# Side-chain replacements in a minibinder for a BLUF domain protein

The starting design is a 64-residue helical minibinder that lays its first helix across the strands and helices of its target, a BLUF domain-containing protein from Magnetospirillum. Every structure and every change in binding described here is a model's prediction, and nothing is measured.

Target sequence: MIGTLYISHATMDLSPEDLAKILRVSVANNPKRGITGVLMYHEGMFLQYLEGPEAQVAETLAAIKDDPRHRNMFVLINDQIAERHFPDWAMALADPTLMPPKDQDLCRRLHDAVSDHVTGVLKRQLQSLVANFHRIADNRPR

Starting design: SLYERRRRFMLNFFRNLIRDMIFEEMGETEEGYRKFLSVFRRVSEKFTKGEITSLEQVLEEIAQ

The two are predicted to dock like this:
């Protein structure tokens, strides 16, 4: 079983309706492939974690790579996992500005997923990347 | 632009990662600092050109 974390950017600003459409497609398709995971969207950037059988994750990533709504996929993690971190989620949507209680649990689960196979400086920096993605809004002028 | 926002976010991540990994191995020495700057410059250039698309590739640059 593989866990994959990647970051990309949207090709245009997405409305809440655009995000809902992306989520509905994932929720419809991911169970058929044994895929679970979480999608974060913030200020035009995507951070996504997918977990499942290696072949199915690879096919799902290929389809995402061909999706014109995303560009410049950068793979942060692609490694074997013992257990799912999002077993009940065909695709969760985590937006730190819109869903604080659920987002805190999903962000904690993503933080734990990062720590599964990386240690030391690499773990600390990847967990910081996730935390900063979640907190990008905190550096906006007030 | 969204491209520039991602680029700035990722370059900041690379800077911190490369610095900390190199300083952990070599210390905050003149040699460590020179290697940090050299690796960060190489990674930044290759990333901007689209030649680096995974963290594994960044780690390979640090190992050189």
């Amino acid at each position: 079983m593989i866990g994959t974390l990647y970051i990309s950017h949207a090709t245009m600003d997405l409305s809440p309706e655009d995000l809902a459409k992306i989520l509905r497609v994932s929720v419809a398709n991911n169970p058929k492939r044994g895929i679970t995971g979480v999608l974060m969207y913030h200020e035009g950037m995507f951070l996504q974690y997918l977990e499942g059988p290696e072949a199915q994750v690879a096919e799902t990533l290929a389809a995402i790579k061909d999706d014109p709504r995303h560009r410049n996929m950068f793979v942060l993690i692609n490694d074997q996992i013992a257990e799912r971190h999002f077993p009940d989620w065909a695709m969760a949507l985590a937006d730190p500005t819109l869903m604080p209680p659920k987002d805190q649990d999903l962000c904690r689960r993503l933080h734990d997923a990062v720590s599964d196979h990386v240690t030391g400086v690499l773990k600390r920096q990847l967990q910081s990347l996730v935390a900063n993605f979640h907190r990008i809004a905190d550096n906006r002028p007030r | 632009s969204l491209y520039e926002r991602r680029r700035r976010f990722m370059l900041n991540f690379f800077r911190n990662l490369i610095r900390d990994m190199i300083f952990e191995e070599m210390g905050e020495t003149e040699e460590g600092y020179r290697k940090f700057l050299s690796v960060f410059r190489r990674v930044s250039e290759k990333f901007t050109k689209g030649e680096i698309t995974s963290l594994e590739q960044v780690l390979e640059e640090i190992a050189q």

Near the start of helix 1, the binder's L2, R5 and R6 meet the target's loops and neighboring strands. Further along, F9, M10, F13, F14 and L17 cover a largely nonpolar surface that includes the target's I7, F74, L122, L126 and L129, while D20, M21 and E24 lie against the target's V121. The binder also runs past a target strand just as it enters helix 3, where the backbones of T53 and L55 hydrogen-bond to the target's V75.

Each variant carries one replacement and is compared with the incumbent, the best design up to that point.

## 1. F14Y

What happens when F14Y adds a hydroxyl to a ring in helix 1?

Result: The modelled interaction gets much weaker, and the starting design remains the incumbent. Y14 lies against the target's F74 as F14 does, but the binder's F47 loses its hold on that ring. The binder's R5 and R6 also lose contacts with the target's E43 and S8, respectively. A plausible reading is that the polar hydroxyl disturbs a nonpolar cluster around the target's F74.

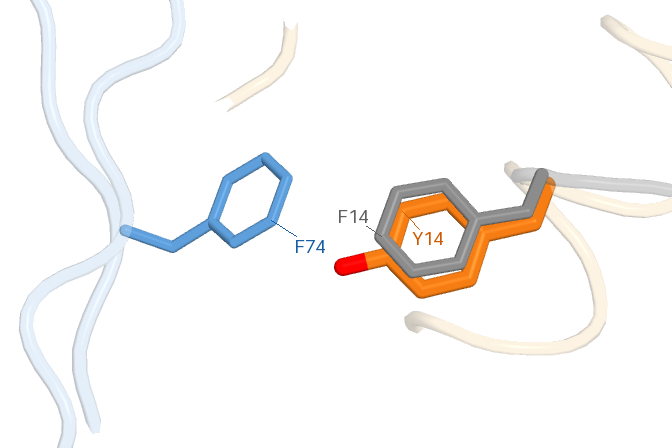
F14Y beside the target's F74, with the old side chain in gray, the new one in orange and target residues in blue. Each close-up shows one of several predicted models, with close polar atoms joined by dashes; a bond that most other predictions lack is treated as absent in the text.

## 2. L59I

How does the calculation respond to L59I, which moves a side-chain branch in helix 3?

Result: The modelled interaction is essentially unchanged, so the incumbent stays. Both isomers only graze the target's L122, which probably leaves their difference in shape little to act on. The binder's F9 slips off the target's N132 with no evident cost.

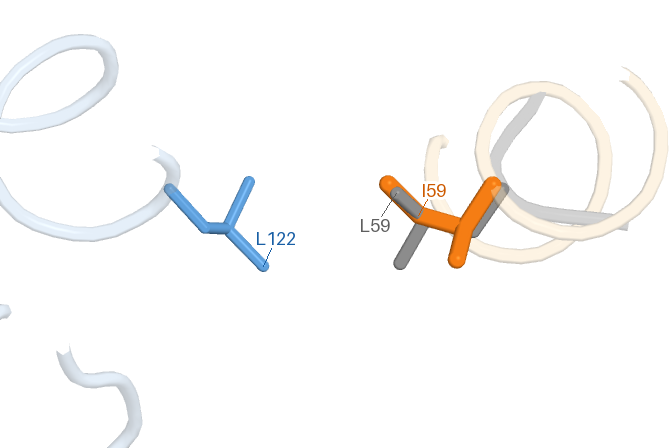
L59I near the target's L122.

## 3. S54L

What follows from S54L, which puts a larger, nonpolar residue in the loop before helix 3?

Result: The replacement is strongly disfavored by the calculation and is dropped. S54 makes only glancing contact with the target's F74 and V75, and the variant cannot be placed on the target with confidence, so its contacts offer no explanation. Serine often caps the start of a helix, and losing such a cap might unsettle the binder's backbone beside the target strand.

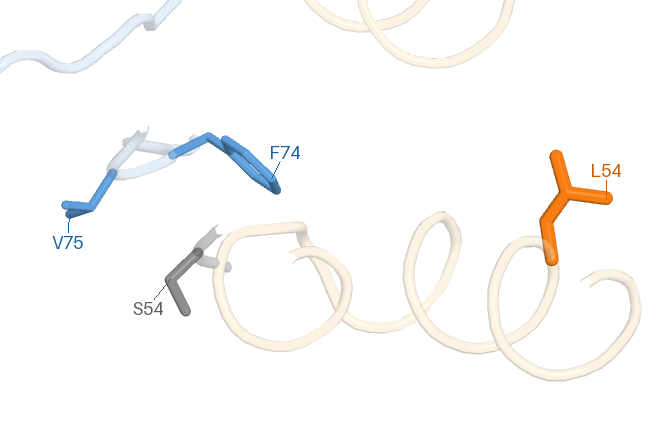
S54L, with the variant laid onto the earlier design's pose, beside the target's F74 and V75.

## 4. L17F

How does L17F, an aromatic ring in place of a leucine in helix 1, fare?

Result: The change is computed to be unfavorable, and L17 stays. F17 meets the same target residues as leucine, L122 and Q125, so the added bulk finds no new partner. The binder's F9 loses the target's N132, but that also happens harmlessly with L59I. The contacts leave the cause open, though a rigid ring may simply fit this spot less well.

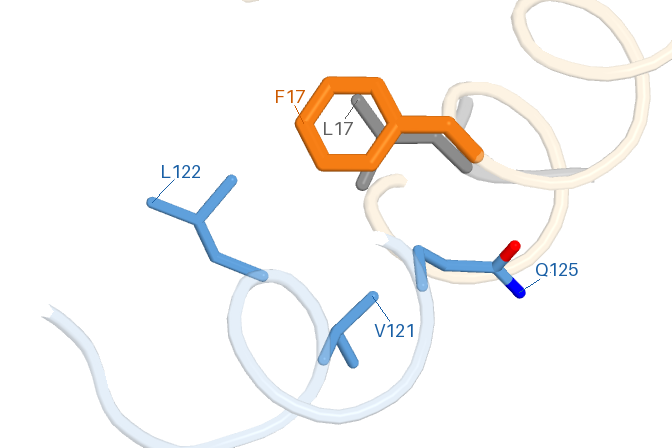
L17F with the target's V121, L122 and Q125.

## 5. L2N

What does L2N, a polar amide at the start of helix 1, do to the predicted binding?

Result: The modelled interaction gets stronger, and this variant becomes the incumbent. L2 rests against the target's A10, M12 and G44. N2 keeps G44, gives up M12, reaches H9 and forms a hydrogen bond to the backbone of A10. The target's loop offers polar backbone groups that leucine cannot pair with, which likely explains the gain. It comes even though the binder's R5 loses its hydrogen bond to the backbone of the target's E43.

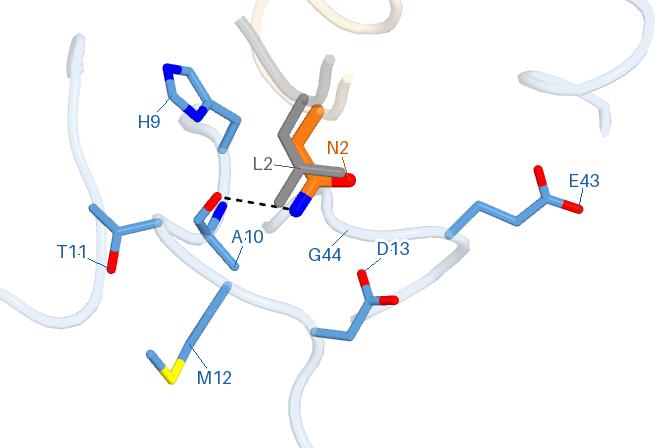
L2N among the target's H9, A10, M12, E43 and G44.

## 6. F13W

With N2 in place, what is the effect of enlarging a ring in the middle of helix 1 through F13W?

Result: The calculation disfavors it, and the incumbent keeps F13. Tryptophan retains phenylalanine's contacts with the target's Q125, L126 and L129, adds L76, and hydrogen-bonds to the backbone of Q125. One turn away, however, the binder's F9 loses the target's N132 and F133. The larger ring seems to gain its contacts at its neighbor's expense, so a new hydrogen bond needs to be judged along with the packing around it.

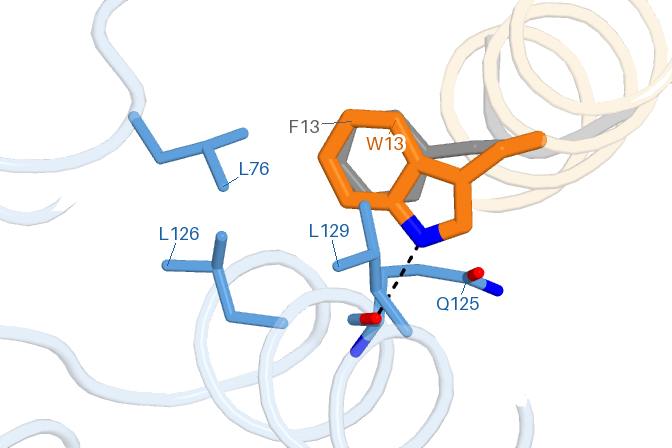
F13W against the target's L76, Q125, L126 and L129.

## 7. F14Y

How does F14Y behave in a design that carries N2?

Result: The modelled interaction again weakens sharply, and the replacement is discarded. Y14 still touches the target's F74, while the binder's F47 again parts from it and F9 loses the target's N132. Seeing F47 lose the same partner in both backgrounds supports the inference that the hydroxyl disrupts this cluster.

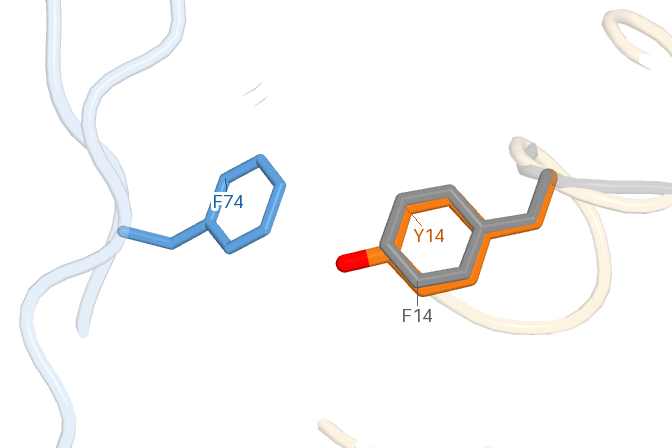
F14Y next to the target's F74.

## 8. T53Q

What comes of T53Q, a longer polar side chain in the loop before helix 3?

Result: The replacement is computed to be neutral, and T53 is retained. Either residue forms the same backbone-to-backbone hydrogen bond with the target's V75. Since that bond uses no side-chain atoms, the position probably has some freedom in what it carries.

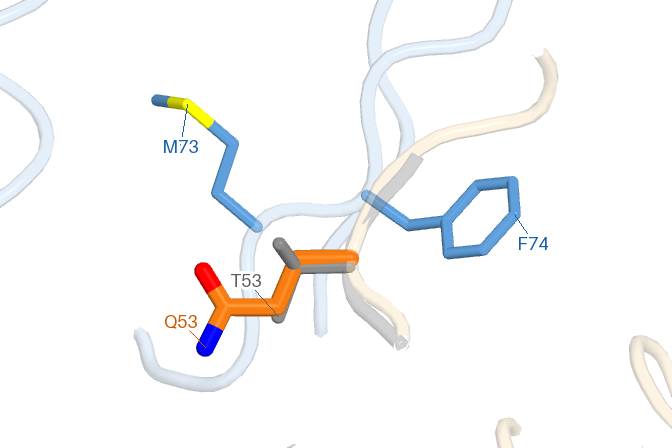
T53Q near the target's M73 and F74.

## 9. Y3F

What happens when Y3F removes a hydroxyl near the start of helix 1?

Result: The calculation shows no clear preference, leaving the incumbent as it is. Both rings lie against the target's H9. The ring apparently supplies this contact, with little help from the hydroxyl.

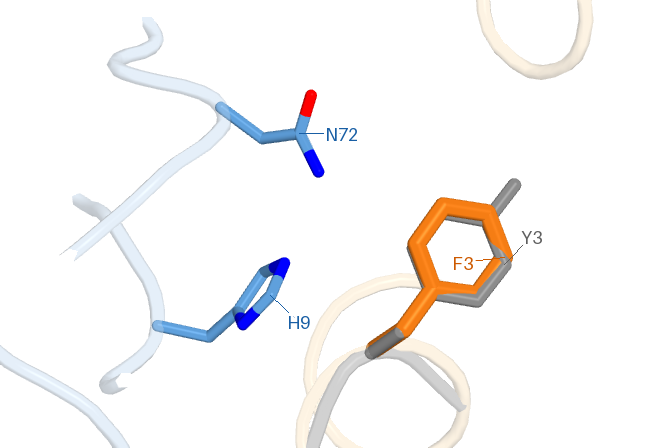
Y3F with the target's H9 and N72.

## 10. S54L

How is S54L judged alongside N2?

Result: It is computed to be highly unfavorable, and S54 stays. This time the variant can be placed, with L54 resting on the target's V75 and the binder's R5 forming a salt bridge to the target's E43. Yet the binder's N2 loses both its hydrogen bond to the target's A10 and its contact with G44, and Y3 leaves the target's H9. Losses so distant in sequence suggest a shift in how the binder sits, consistent with a structural role for the serine.

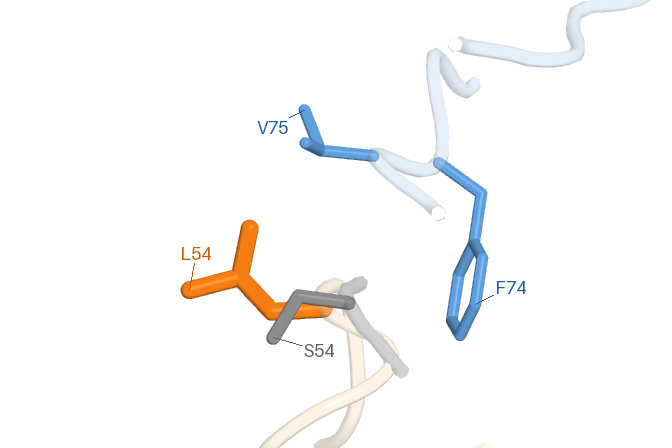
S54L beside the target's F74 and V75.

## 11. R6Y

What is the outcome of R6Y, which trades a charged side chain in helix 1 for an aromatic one?

Result: The calculation favors it, and the variant with N2 and Y6 takes over as the incumbent. Like arginine, tyrosine contacts the target's S8, H9, M45 and N72 and hydrogen-bonds to the backbone of N72. It also reaches the target's I7, while the binder's N2 lets go of H9. Arginine has no salt bridge here to lose, and a flat, uncharged ring probably covers these strands better than a flexible, charged chain.

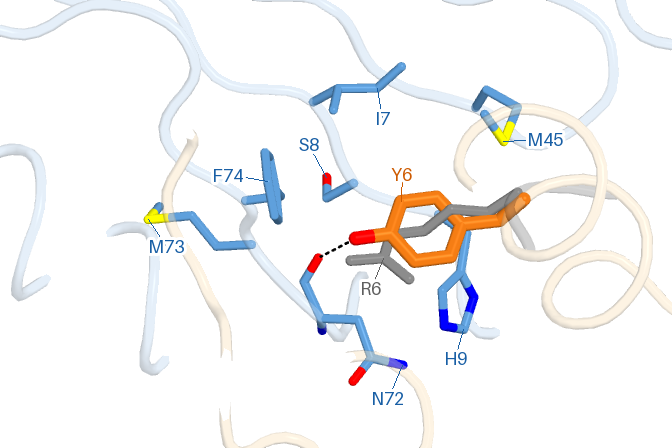
R6Y over the target's I7, S8, H9, M45 and N72.

## 12. L55W

What does the bulky replacement L55W do at the start of helix 3?

Result: The modelled interaction becomes far weaker, so the incumbent keeps L55. Leucine nestles among the target's L76, L122 and L126, whereas tryptophan reaches only L122. The backbone hydrogen bond to the target's V75 survives, and the binder's L17 picks up the target's V121. The indole is presumably too large and rigid to enter the space between the target's strand and helix.

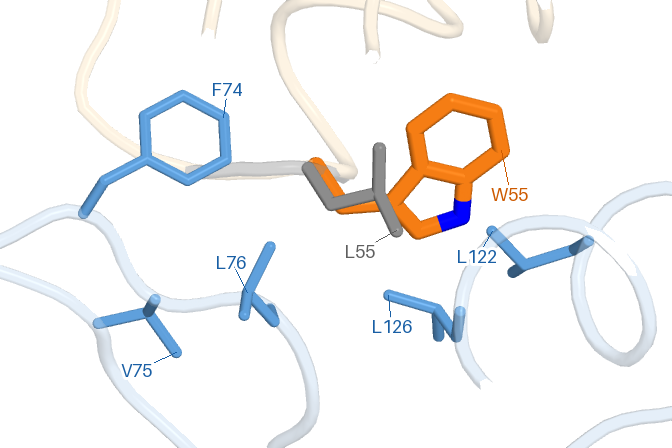
L55W with the target's V75, L76, L122 and L126.

## 13. Y6F

What changes when Y6F takes the hydroxyl off the new tyrosine?

Result: The modelled interaction holds about level, and Y6 is carried forward. F6 keeps the target's I7, S8, H9 and N72 but loses M45 and the hydrogen bond to the backbone of N72. Meanwhile the binder's N2 gains a hydrogen bond to the target's D13. That bond could offset some loss, but the simplest inference is that the ring accounts for most of the benefit at position 6.

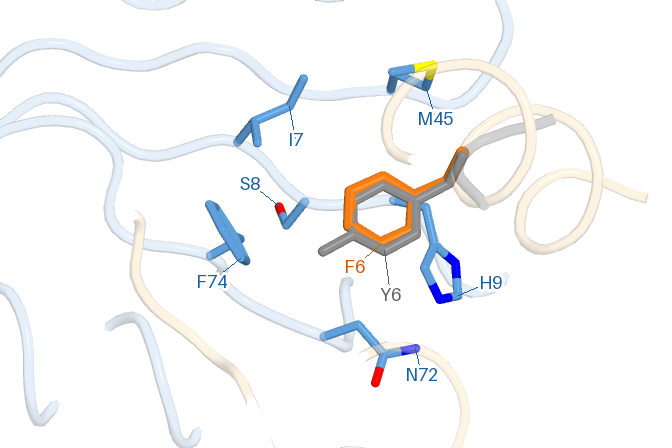
Y6F over the target's I7, S8, H9, M45 and N72.

## 14. L55M

How does L55M, with its unbranched side chain, compare with the incumbent?

Result: The two are computed to bind about equally, and L55 remains. Methionine preserves the backbone hydrogen bond to the target's V75 and the contacts with L76 and L122, though it misses L126. Elsewhere the binder's V58 meets the target's F74, and R5 hydrogen-bonds to the backbone of the target's E43. Unlike tryptophan, a flexible chain of roughly leucine's size seems able to adapt to this space.

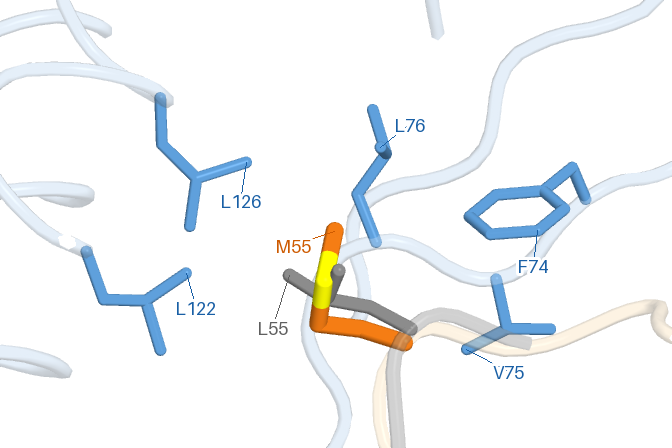
L55M with the target's V75, L76, L122 and L126.

## 15. F14I

What happens when F14I swaps a ring in helix 1 for a smaller aliphatic group?

Result: The replacement is neither favored nor disfavored by the calculation, and F14 stays. F14 touches the target's F74, whereas I14 has no consistent partner on the target. That contact therefore looks dispensable. Tyrosine keeps it and fares far worse, which points to the added hydroxyl, through its polarity or its length, as the likely trouble with F14Y.

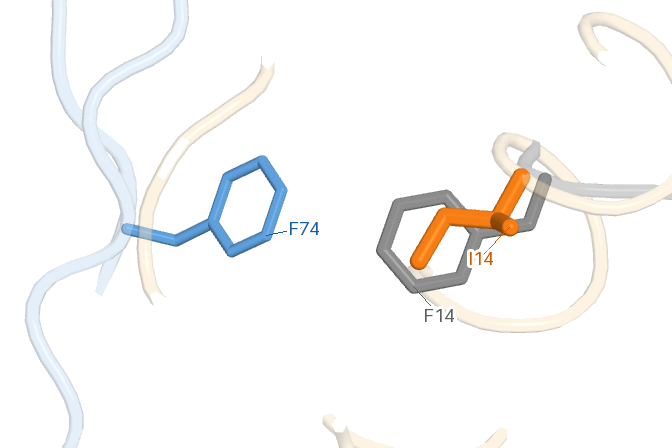
F14I near the target's F74.

## 16. I52L

What is the effect of I52L in the loop after helix 2?

Result: The modelled interaction hardly moves, and the incumbent is unchanged. In this background both isomers merely brush the target's F74, so branching probably matters little. The binder's R5 regains its hydrogen bond to the backbone of the target's E43, a bond that comes and goes without tracking the outcomes.

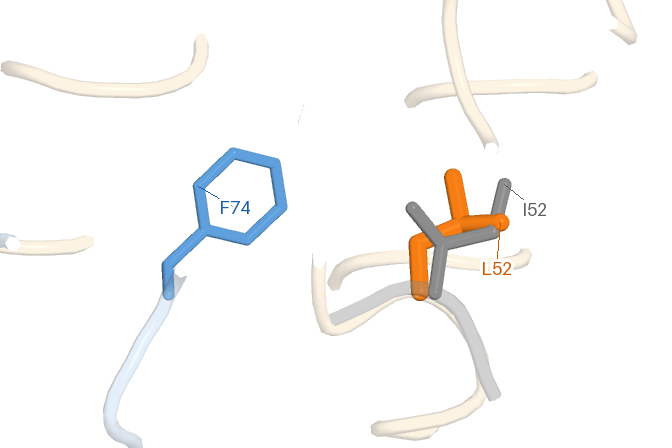
I52L near the target's F74.

## 17. M21F

How does the calculation treat M21F, which places a ring late in helix 1?

Result: The change is computed to be neutral and is not kept. M21 rests on the target's V121, and F21 extends to L122 as well. The hydrogen bond from the binder's R5 to the backbone of the target's E43 also appears. There is evidently room for a ring, but the additional packing seems to add little.

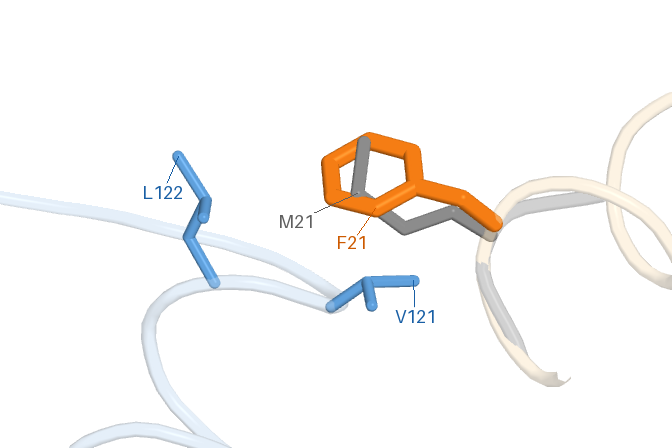
M21F against the target's V121 and L122.

## 18. M21A

What follows when M21A trims the same side chain to a methyl group?

Result: The modelled interaction stays much the same, and the incumbent keeps M21. Alanine only skims the target's V121, which methionine contacts more fully. With both a larger and a smaller residue tolerated, position 21 appears to contribute little to the predicted binding.

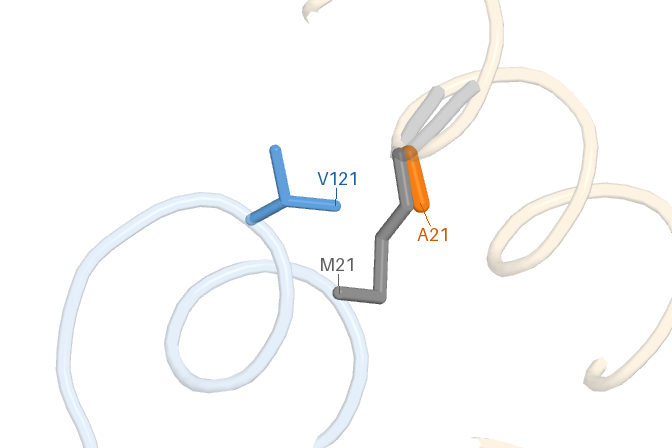
M21A near the target's V121.

## What this target wants from a binder

The best design overall carries L2N and R6Y. Its modelled interaction is much stronger than that of the starting design, and its interface is predicted with confidence.

Final design: SNYERYRRFMLNFFRNLIRDMIFEEMGETEEGYRKFLSVFRRVSEKFTKGEITSLEQVLEEIAQ

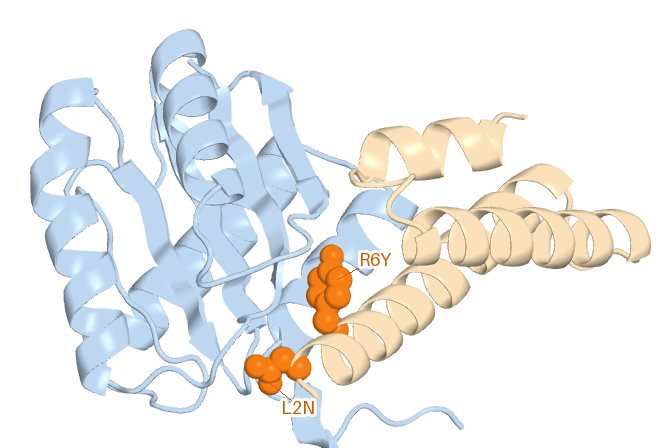
The whole final complex, with the target in pale blue, the binder in pale orange and the side chains that differ from the start as orange spheres.

At the start of helix 1, the predictions favor asparagine over leucine at position 2, where it can hydrogen-bond to the backbone of the target's A10. They favor an aromatic ring at position 6, either tyrosine or phenylalanine, spread over the target's I7, S8, H9 and N72.

The middle of the interface is carried by nonpolar side chains of suitable size. The binder's F13 and L17 lie along the target's helix from L122 to L129, and leucine or methionine at position 55 fits against the target's L76 and L122. The binder's F9 spans the target's I7, M45, L129, N132, F133 and I136, its M10 covers I7 and F74, and its D20 forms a salt bridge with R124 and a hydrogen bond with Q125. No variant alters these last three binder positions, so their roles are inferred from the structure alone.

Beside the target's V75, the predictions favor keeping S54 between the backbone hydrogen bonds made by positions 53 and 55. Position 14 accepts nonpolar phenylalanine or isoleucine, and the replacements tried at positions 3, 21, 52, 53 and 59 make little computed difference. The changes to avoid, according to the predictions, are larger rings in place of F13 or L17 and, most of all, tyrosine at 14, leucine at 54 and tryptophan at 55.